A phenylalanine on a loop, with a proline beside it and charged residues nearby, is the most distinctive feature of this site on a DUF2591 domain-containing protein from Pseudomonas. The binder is a helical minibinder of 81 residues.

Target sequence: MSHLVSVRTEDLAGPALVWAIETIEGAAPPSAGQLQLAFCAAPADDAQCERLITKYSVWVEPGHRADWVADTKRDPFQRVHGETRAIAVCRAVLAKAIGKTCSVPAELV

Starting binder sequence: MRELIELSEELLRVLRRLNERAYRYGKRRHEEAKREAEGLPREEGKLVIARAFMAIKDMADDYGSEEARRIVERFMRALAQ

Predicted complex (target, then binder):
């Protein structure tokens, strides 16, 4: 994990999204090498999603294109989209906690 | 608050010319937001209006309208005041 690249938070997906959310919420950053090899179907399970929604005051709802949209309640301009509810919630959390861009290991992009 | 509502209605008029079904959905969303905002402190009401505005903007973005984009810029400035 010697090289990080900047990615727009609204575009984080797959292992990069998992890495980013676990880095801010876990005890330690996860192994980029293990995430690169793993199948990352969702960035958070249902229980973790509800915890994140509560902790960060996330507003999440279905979008008009059969996707999901989320923001934190105090900043609707940071509205992000996700293919799934978990993706939208995690992107919204990262937008609040870090900002419009996140530095993630290059091998996960 | 009045300026935010007026800008939302400007965006709805643009959306109506682009897609009548999207307009009807956006109109319902806007009217619900206005009712909810009436029962809230001013700053909370502004956020309720803004969230509905962003849902309307999301639909308008499908069409690449410069008129809609200019309305969004005005809305952002008005909300920041």
């Amino acid at each position: 994990m010697s090289h990080l690249v900047s990615v727009r938070t609204e575009d984080l997906a797959g292992p990069a999204l998992v890495w980013a959310i676990e880095t801010i919420e876990g005890a330690a950053p996860p192994s980029a090498g293990q995430l690169q090899l793993a199948f990352c179907a969702a960035p958070a399970d249902d229980a973790q999603c509800e915890r994140l929604i509560t902790k960060y005051s996330v507003w999440v709802e279905p979008g008009h294109r059969a996707d999901w949209v989320a923001d934190t309640k105090r900043d609707p301009f940071q509205r992000v989209h996700g293919e799934t509810r978990a993706i939208a919630v995690c992107r919204a959390v990262l937008a609040k906690a870090i900002g419009k861009t996140c530095s993630v290991p290059a091998e996960l992009v | 608050m009045r300026e935010l509502i007026e800008l939302s209605e400007e965006l709805l008029r643009v959306l109506r010319r682009l897609n009548e079904r999207a307009y009807r959905y956006g109109k319902r969303r806007h009217e619900e937001a206005k009712r909810e905002a009436e029962g809230l402190p001013r700053e909370e009401g502004k956020l309720v209006i803004a969230r509905a505005f962003m849902a309307i903007k999301d639909m308008a973005d499908d069409y690449g309208s410069e008129e809609a984009r200019r309305i969004v810029e005005r809305f952002m400035r008005a909300l920041a005041q």

All structures and outcomes here are computed, and none has been checked by experiment. Each trial is compared with the reference, the best design so far, which at first is the starting design. Changes are always made in the binder, and target residues are identified as such.

## Trial 1: positions 54, 59 and 62

What happens when M54E, M59Q and D62G are made together in helix 3? The calculation strongly disfavors the set. In the reference, Met54 lies against target Phe77 and Arg79, Met59 rests on target His64, and Asp62 makes polar contacts with target His64 and Arg65. The variant has no reliable placement on the target. Making both methionines more polar and removing the acid could each contribute.

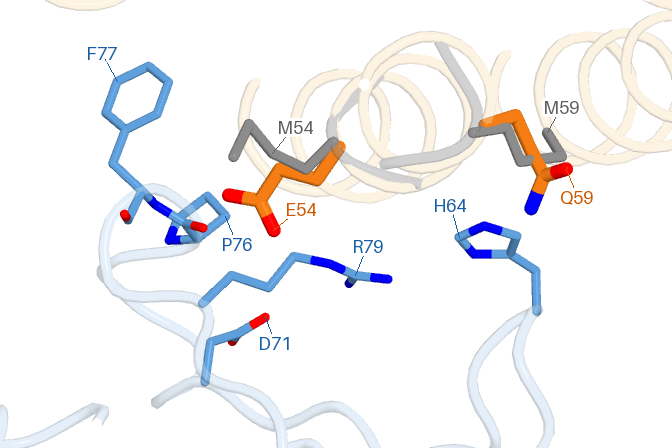
M54E and M59Q, laid onto the reference pose near target His64, Phe77 and Arg79, with old side chains gray, new ones orange and target residues blue. Only one of the repeated predictions is pictured each time, with dashes for its possible hydrogen bonds; the description keeps to bonds found in a majority of the models.

## Trial 2: position 62

How does D62L fare alone? It is strongly disfavored. Asp62 forms a hydrogen bond with target His64 and a salt bridge with target Arg65, both on a loop. Leucine is similar in size but can make neither interaction, which probably explains why the predicted docking becomes uncertain.

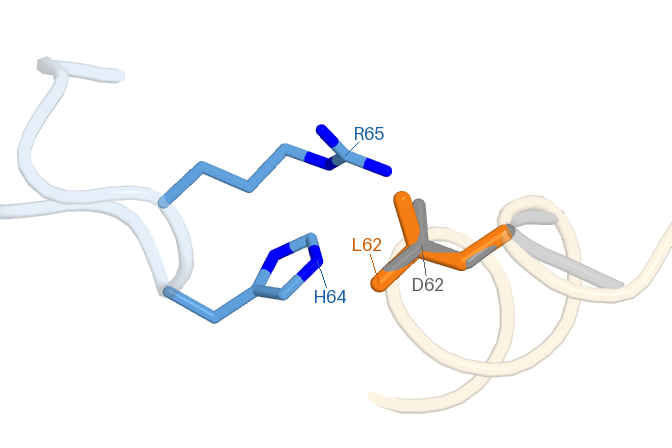
D62L, laid onto the reference pose beside target His64 and Arg65.

## Trial 3: position 29

What does R29G do in helix 2? The calculation disfavors it by a wide margin. Arg29 forms a salt bridge with Glu61 on a target strand, and with glycine no dependable complex emerges. The missing charge is a likely cause, though glycine may also loosen the helix.

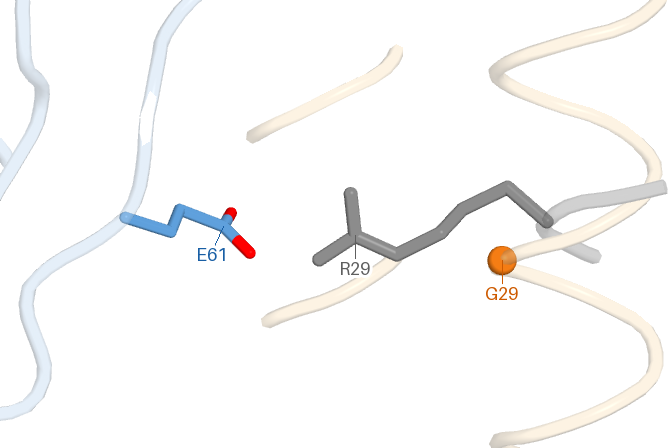
R29G beside target Glu61.

## Trial 4: position 76

How does M76K in helix 4 compare? It is favored by the calculation and joins the reference. Lysine lies against target Phe77 as methionine did, plausibly using the hydrocarbon stretch below its charged tip. Elsewhere, Arg51 loses a hydrogen bond to the backbone of target Lys73. These contacts do not explain the gain.

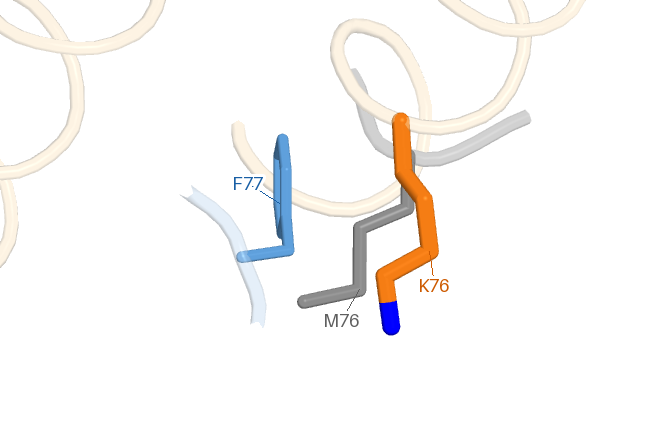
M76K beside target Phe77.

## Trial 5: positions 47, 55 and 58

What comes of combining L47H, A55I and D58L? The combination is heavily disfavored. In the reference, Leu47 rests on target Pro76, and Ala55 just grazes target Arg79. Asp58 lies against that arginine, pairs with its charge and hydrogen-bonds to target His81. The variant cannot be placed with confidence. Losing the acid is a plausible cause, but the changes are not tested separately.

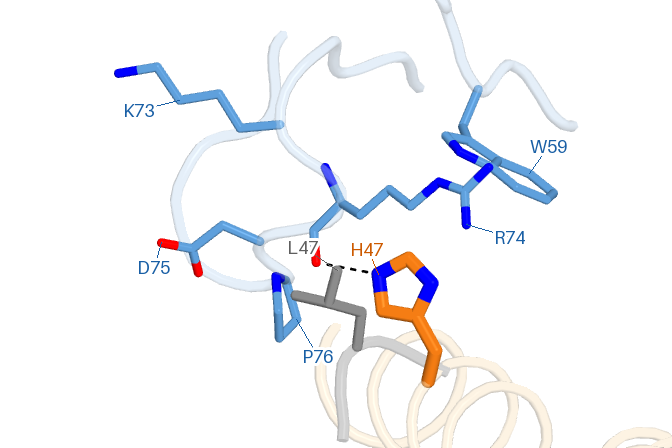
L47H near target Trp59, Lys73, Arg74 and Pro76.

## Trial 6: position 58

What is the effect of D58T by itself? The calculation strongly disfavors it, and the binder's placement becomes unreliable. Threonine can form hydrogen bonds, but it lacks the charge with which Asp58 meets target Arg79. It also branches close to the backbone, which suits helices poorly, so both charge and shape may matter.

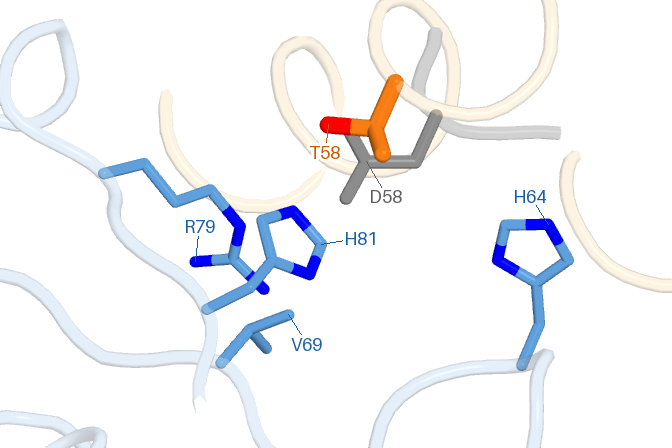
D58T with target His64, Val69, Arg79 and His81.

## Trial 7: position 75

Where does F75Q leave the design? The calculation is about neutral on it, and the reference keeps Phe75. Glutamine lies against target Phe77 as phenylalanine did, while Ala50 gains contact with target Pro76. An aromatic ring therefore seems unnecessary here, perhaps because a flat amide can also cover part of the target's ring.

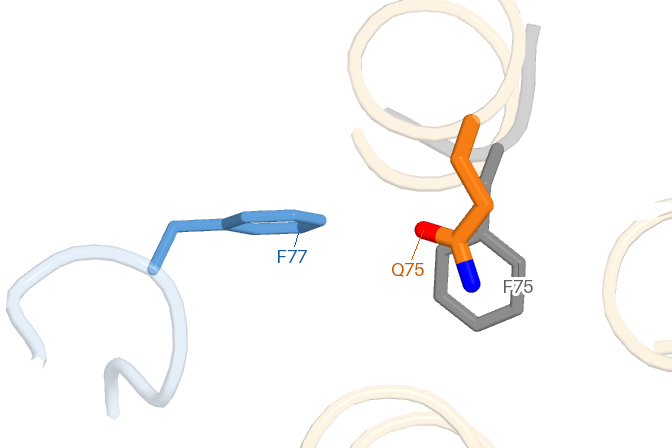
F75Q beside target Phe77.

## Trial 8: position 76

What follows from K76L? This change is strongly disfavored. Lys76 rests on target Phe77, whereas the leucine variant yields no trustworthy pose. Lost charge cannot be the whole explanation, since the starting methionine also supports a pose. The position may prefer a long, unbranched side chain, although the contacts cannot establish that.

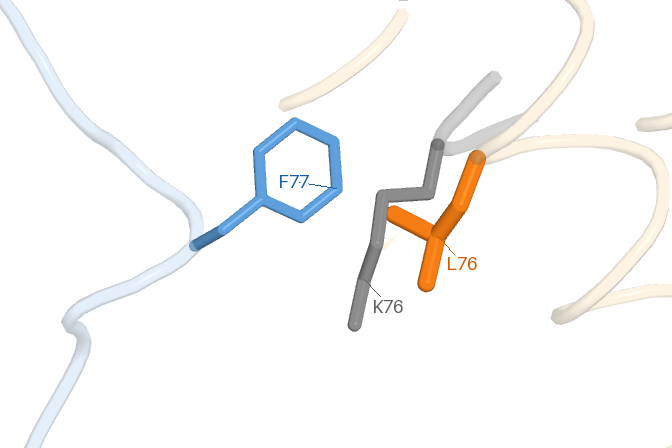
K76L beside target Phe77.

## Trial 9: position 79

How is L79F, near the end of helix 4, received? The calculation favors it, and it is carried forward. Phenylalanine keeps leucine's contact with target Phe77, and Ala50 now meets target Pro76. The larger aromatic surface may fit this loop better. The Ala50 contact is unlikely to be enough by itself, because it also appears with the neutral F75Q.

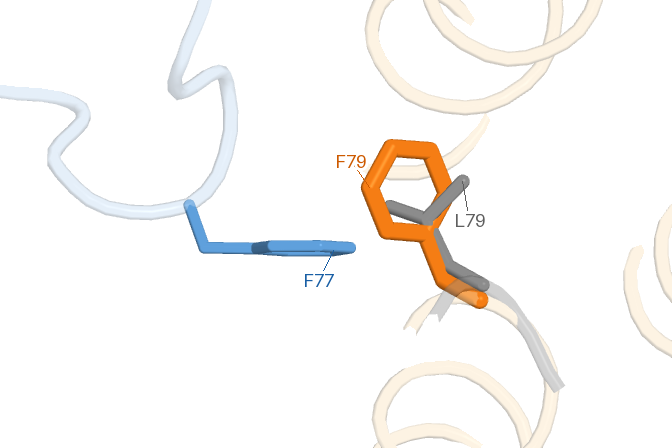
L79F beside target Phe77.

## Trial 10: positions 25, 47 and 72

What do Y25M, L47E and V72L do together? They are favored, and all three enter the reference. Neither Tyr25 nor Val72 has a steady target contact, whereas Met25 brushes target His64 and Leu72 reaches target Phe77. Leu47 lies against target Arg74 and Pro76, while Glu47 only skims target Lys73 and Arg74. Better coverage of the ring could help, as could an acid near basic residues, but no single change can be credited.

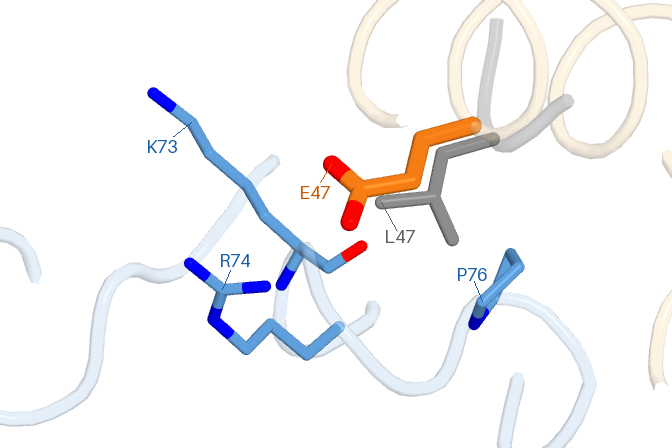
L47E with target Lys73, Arg74 and Pro76.

## Trial 11: position 55

What does the calculation make of A55K? It disfavors the change. Ala55 makes only glancing contact with target Arg79. Lysine adds a hydrogen bond to the backbone of target Pro62, but Asp58 no longer lies against target Arg79. A long, positive side chain may disturb that arginine enough to outweigh the new bond.

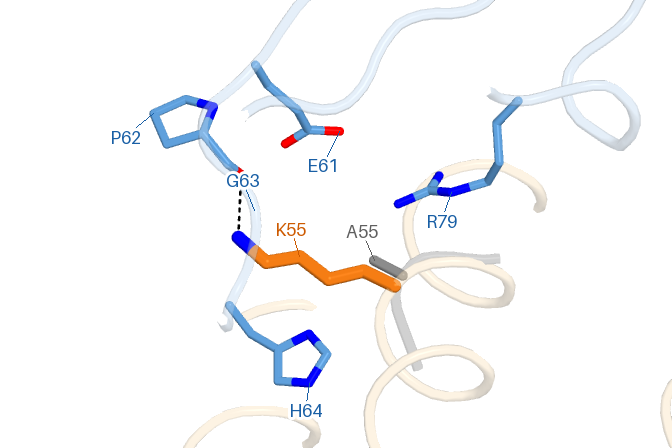
A55K near target Glu61, Pro62, His64 and Arg79.

## Trial 12: position 51

How does the charge reversal R51E turn out? It is disfavored by the calculation. Arg51 lies against target Trp59 and forms a salt bridge with target Asp71. Glutamate keeps the tryptophan contact but brings its negative charge close to that aspartate. A new salt bridge with target Arg79 may partly compensate. Elsewhere, Ala50 loses contact with target Phe77, and Asp58 loses its hydrogen bond to target His81.

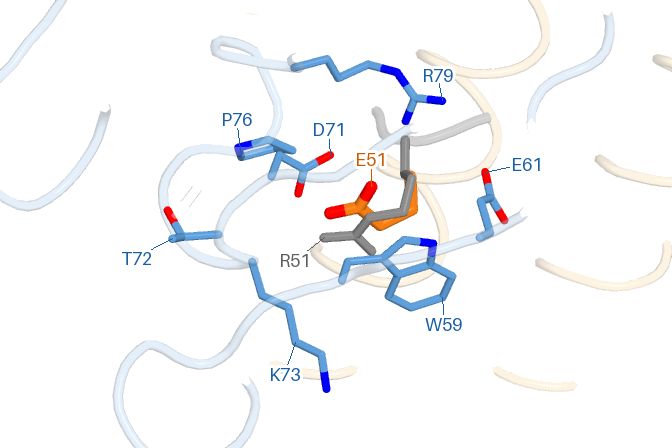
R51E with target Trp59, Asp71 and Arg79.

## Trial 13: position 51

What about an aromatic ring, with R51F? The variant is strongly disfavored. Phenylalanine meets target Trp59 and Pro76 but cannot replace arginine's salt bridge with target Asp71. Ala50 parts from target Phe77, and Asp58 loses both its packing against target Arg79 and its hydrogen bond to target His81. Nonpolar contact appears to be a poor substitute for a charge pair here.

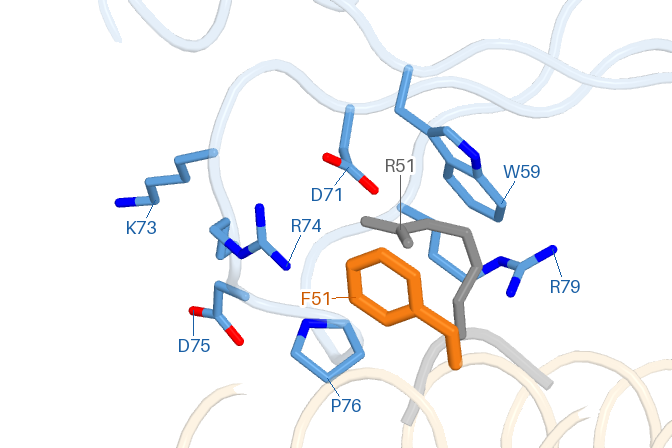
R51F with target Trp59, Asp71, Pro76 and Arg79.

## Trial 14: positions 58, 75 and 79

How do D58S, F75L and F79M fare as a group? The calculation disfavors them. Ser58 hydrogen-bonds to target His64 in place of aspartate's contacts with target Arg79 and His81. Leu75 and Met79 both stay on target Phe77, but Met79 lacks the contact that Phe79 has with target Pro76. Meanwhile, Glu47 settles against target Arg74 and forms a salt bridge with it. These new contacts may be why the loss is milder than with D58T, though the references differ.

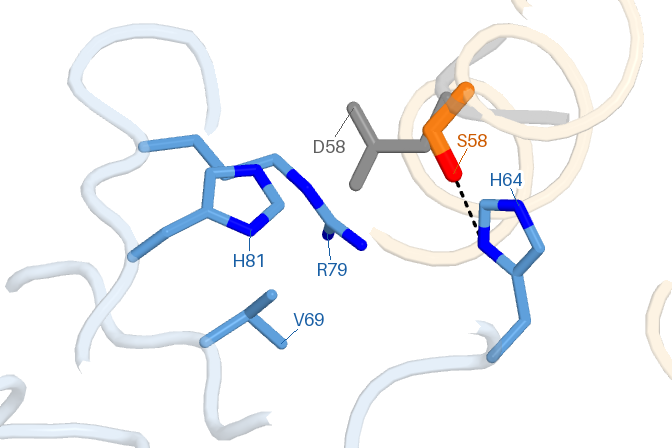
D58S with target His64, Val69, Arg79 and His81.

## Trial 15: position 51

What results from R51K, which keeps the positive charge? Lysine is disfavored. Like arginine, it rests on target Trp59 and pairs with target Asp71, although Ala50 loses contact with target Phe77. Arginine's broad, flat tip may hold the helix in a better position, but the contacts at position 51 do not themselves explain the difference.

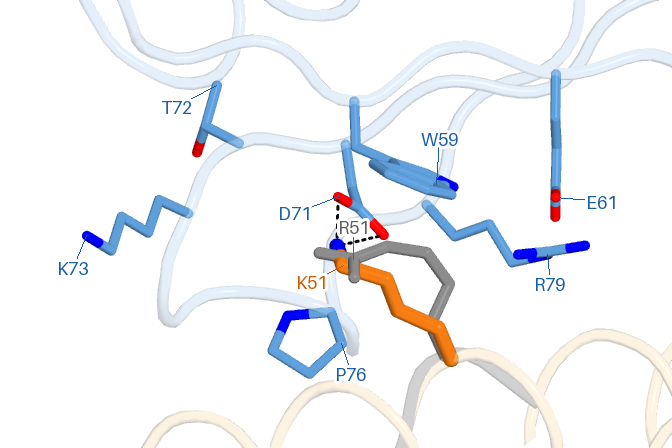
R51K with target Trp59, Asp71 and Pro76.

## Trial 16: positions 54, 58 and 59

Where do M54W, D58F and M59T lead? The calculation heavily disfavors the trio and finds no convincing placement. In the reference, the flexible Met54 fits against target Phe77 and Arg79, Met59 meets target His64, and Asp58 engages target Arg79 and His81. Bulky rings may crowd the arginine while depriving it of its acidic partner, and threonine may fall short of target His64.

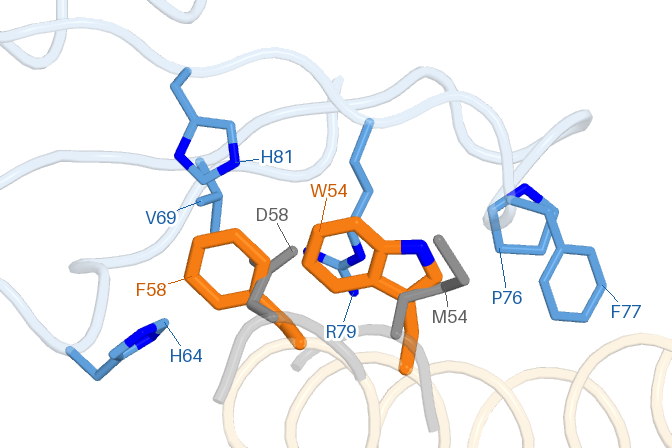
D58F and M54W near target His64, Phe77, Arg79 and His81.

## Trial 17: position 51

How does a short side chain perform, with R51V? It is disfavored by a large margin. Valine still touches target Trp59, but the salt bridge with target Asp71 is gone, as is the contact between Ala50 and target Phe77. Valine and phenylalanine both cost more than lysine or glutamate, which suggests that this position needs a salt bridge as well as contact with the tryptophan.

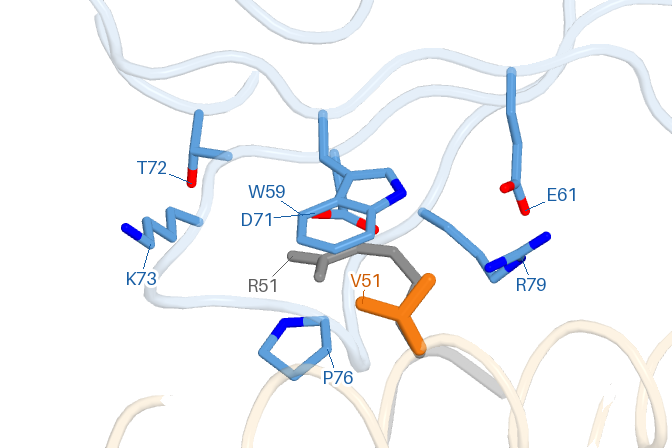
R51V with target Trp59, Asp71 and Pro76.

## Trial 18: positions 54, 55 and 58

What is the joint effect of M54I, A55V and D58G? They are strongly disfavored, leaving the arrangement of the complex uncertain. Glycine removes the side chain that engages target Arg79 and His81. Isoleucine replaces the methionine lying on target Phe77 and Arg79, and valine adds bulk where alanine grazes that arginine. Glycine and residues branched near the backbone may also weaken helix 3, so the cause cannot be narrowed to one change.

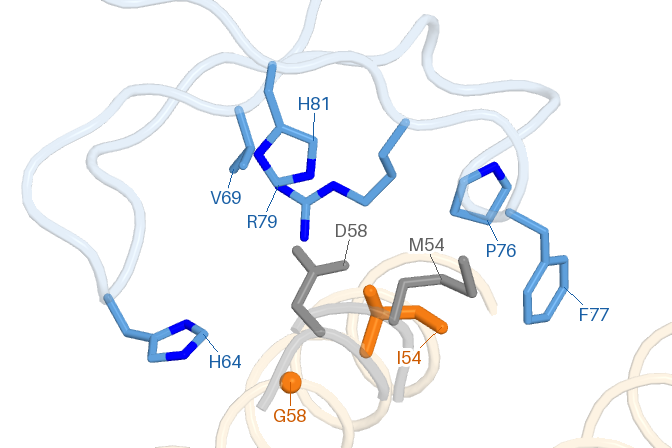
M54I and D58G near target Phe77, Arg79 and His81.

## Trial 19: positions 29, 47 and 51

How does the design respond to R29Y, E47Y and R51D? The calculation strongly disfavors this variant. Tyr29 has no steady contact to replace the salt bridge with target Glu61. Asp51 leaves target Trp59 and sets a like charge near target Asp71. Tyr47 lies against target Arg74 and Pro76, where glutamate only skimmed the loop. Elsewhere, Ala50 loses target Phe77, and Asp58 loses its packing against target Arg79 and its bond to target His81. The added contact at position 47 apparently cannot offset these losses.

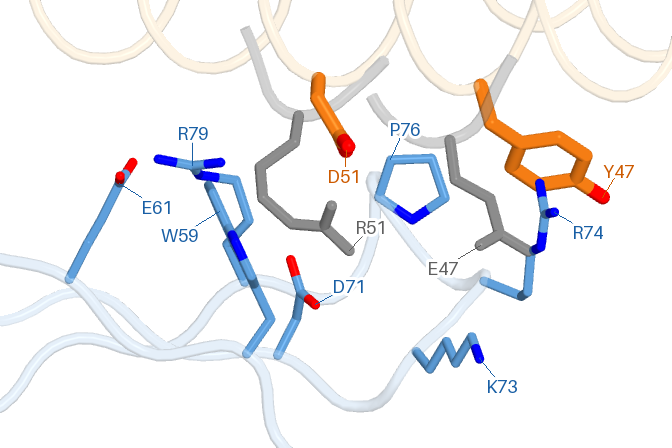
R51D and E47Y near target Trp59, Asp71, Arg74 and Pro76.

## What this target wants

The best design is the reference established in trial 10, carrying Y25M, L47E, V72L, M76K and L79F. The calculation strongly favors it over the start and predicts its interface with confidence.

Final binder sequence: MRELIELSEELLRVLRRLNERAYRMGKRRHEEAKREAEGLPREEGKEVIARAFMAIKDMADDYGSEEARRILERFKRAFAQ

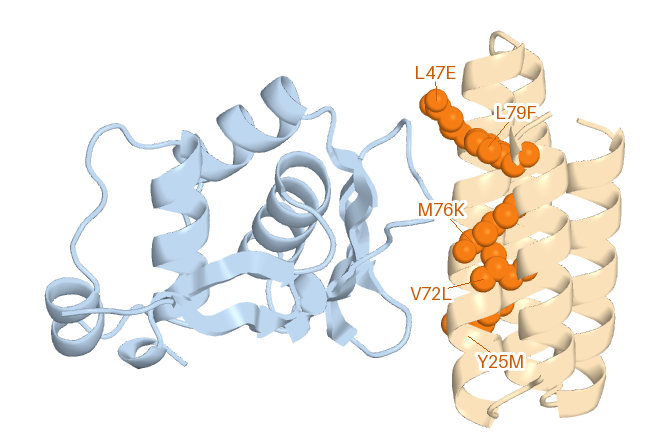
The whole final complex, with the target pale blue, the binder pale orange and side chains that differ from the start as orange spheres.

The predictions favor a binder that matches the target's charges. Arg29 pairs with target Glu61, and Arg51 pairs with target Asp71 while resting on target Trp59, a role in which even lysine does less well. Asp58 meets target Arg79 and His81, and Asp62 meets target His64 and Arg65.

They also favor close packing around target Phe77, supplied by Ala50, Met54, Leu72, Phe75, Lys76 and Phe79, while Met59 covers target His64. Position 79 does better with phenylalanine than leucine, position 76 does best with lysine among the residues tried, and position 75 accepts glutamine. Met25, Glu47 and Leu72 are supported only as a group, and Met54 and Met59 are never changed alone.

The changes to avoid, according to the predictions, are removing the charge at 29, 51, 58 or 62, reversing it at 51, and placing lysine at 55 or leucine at 76.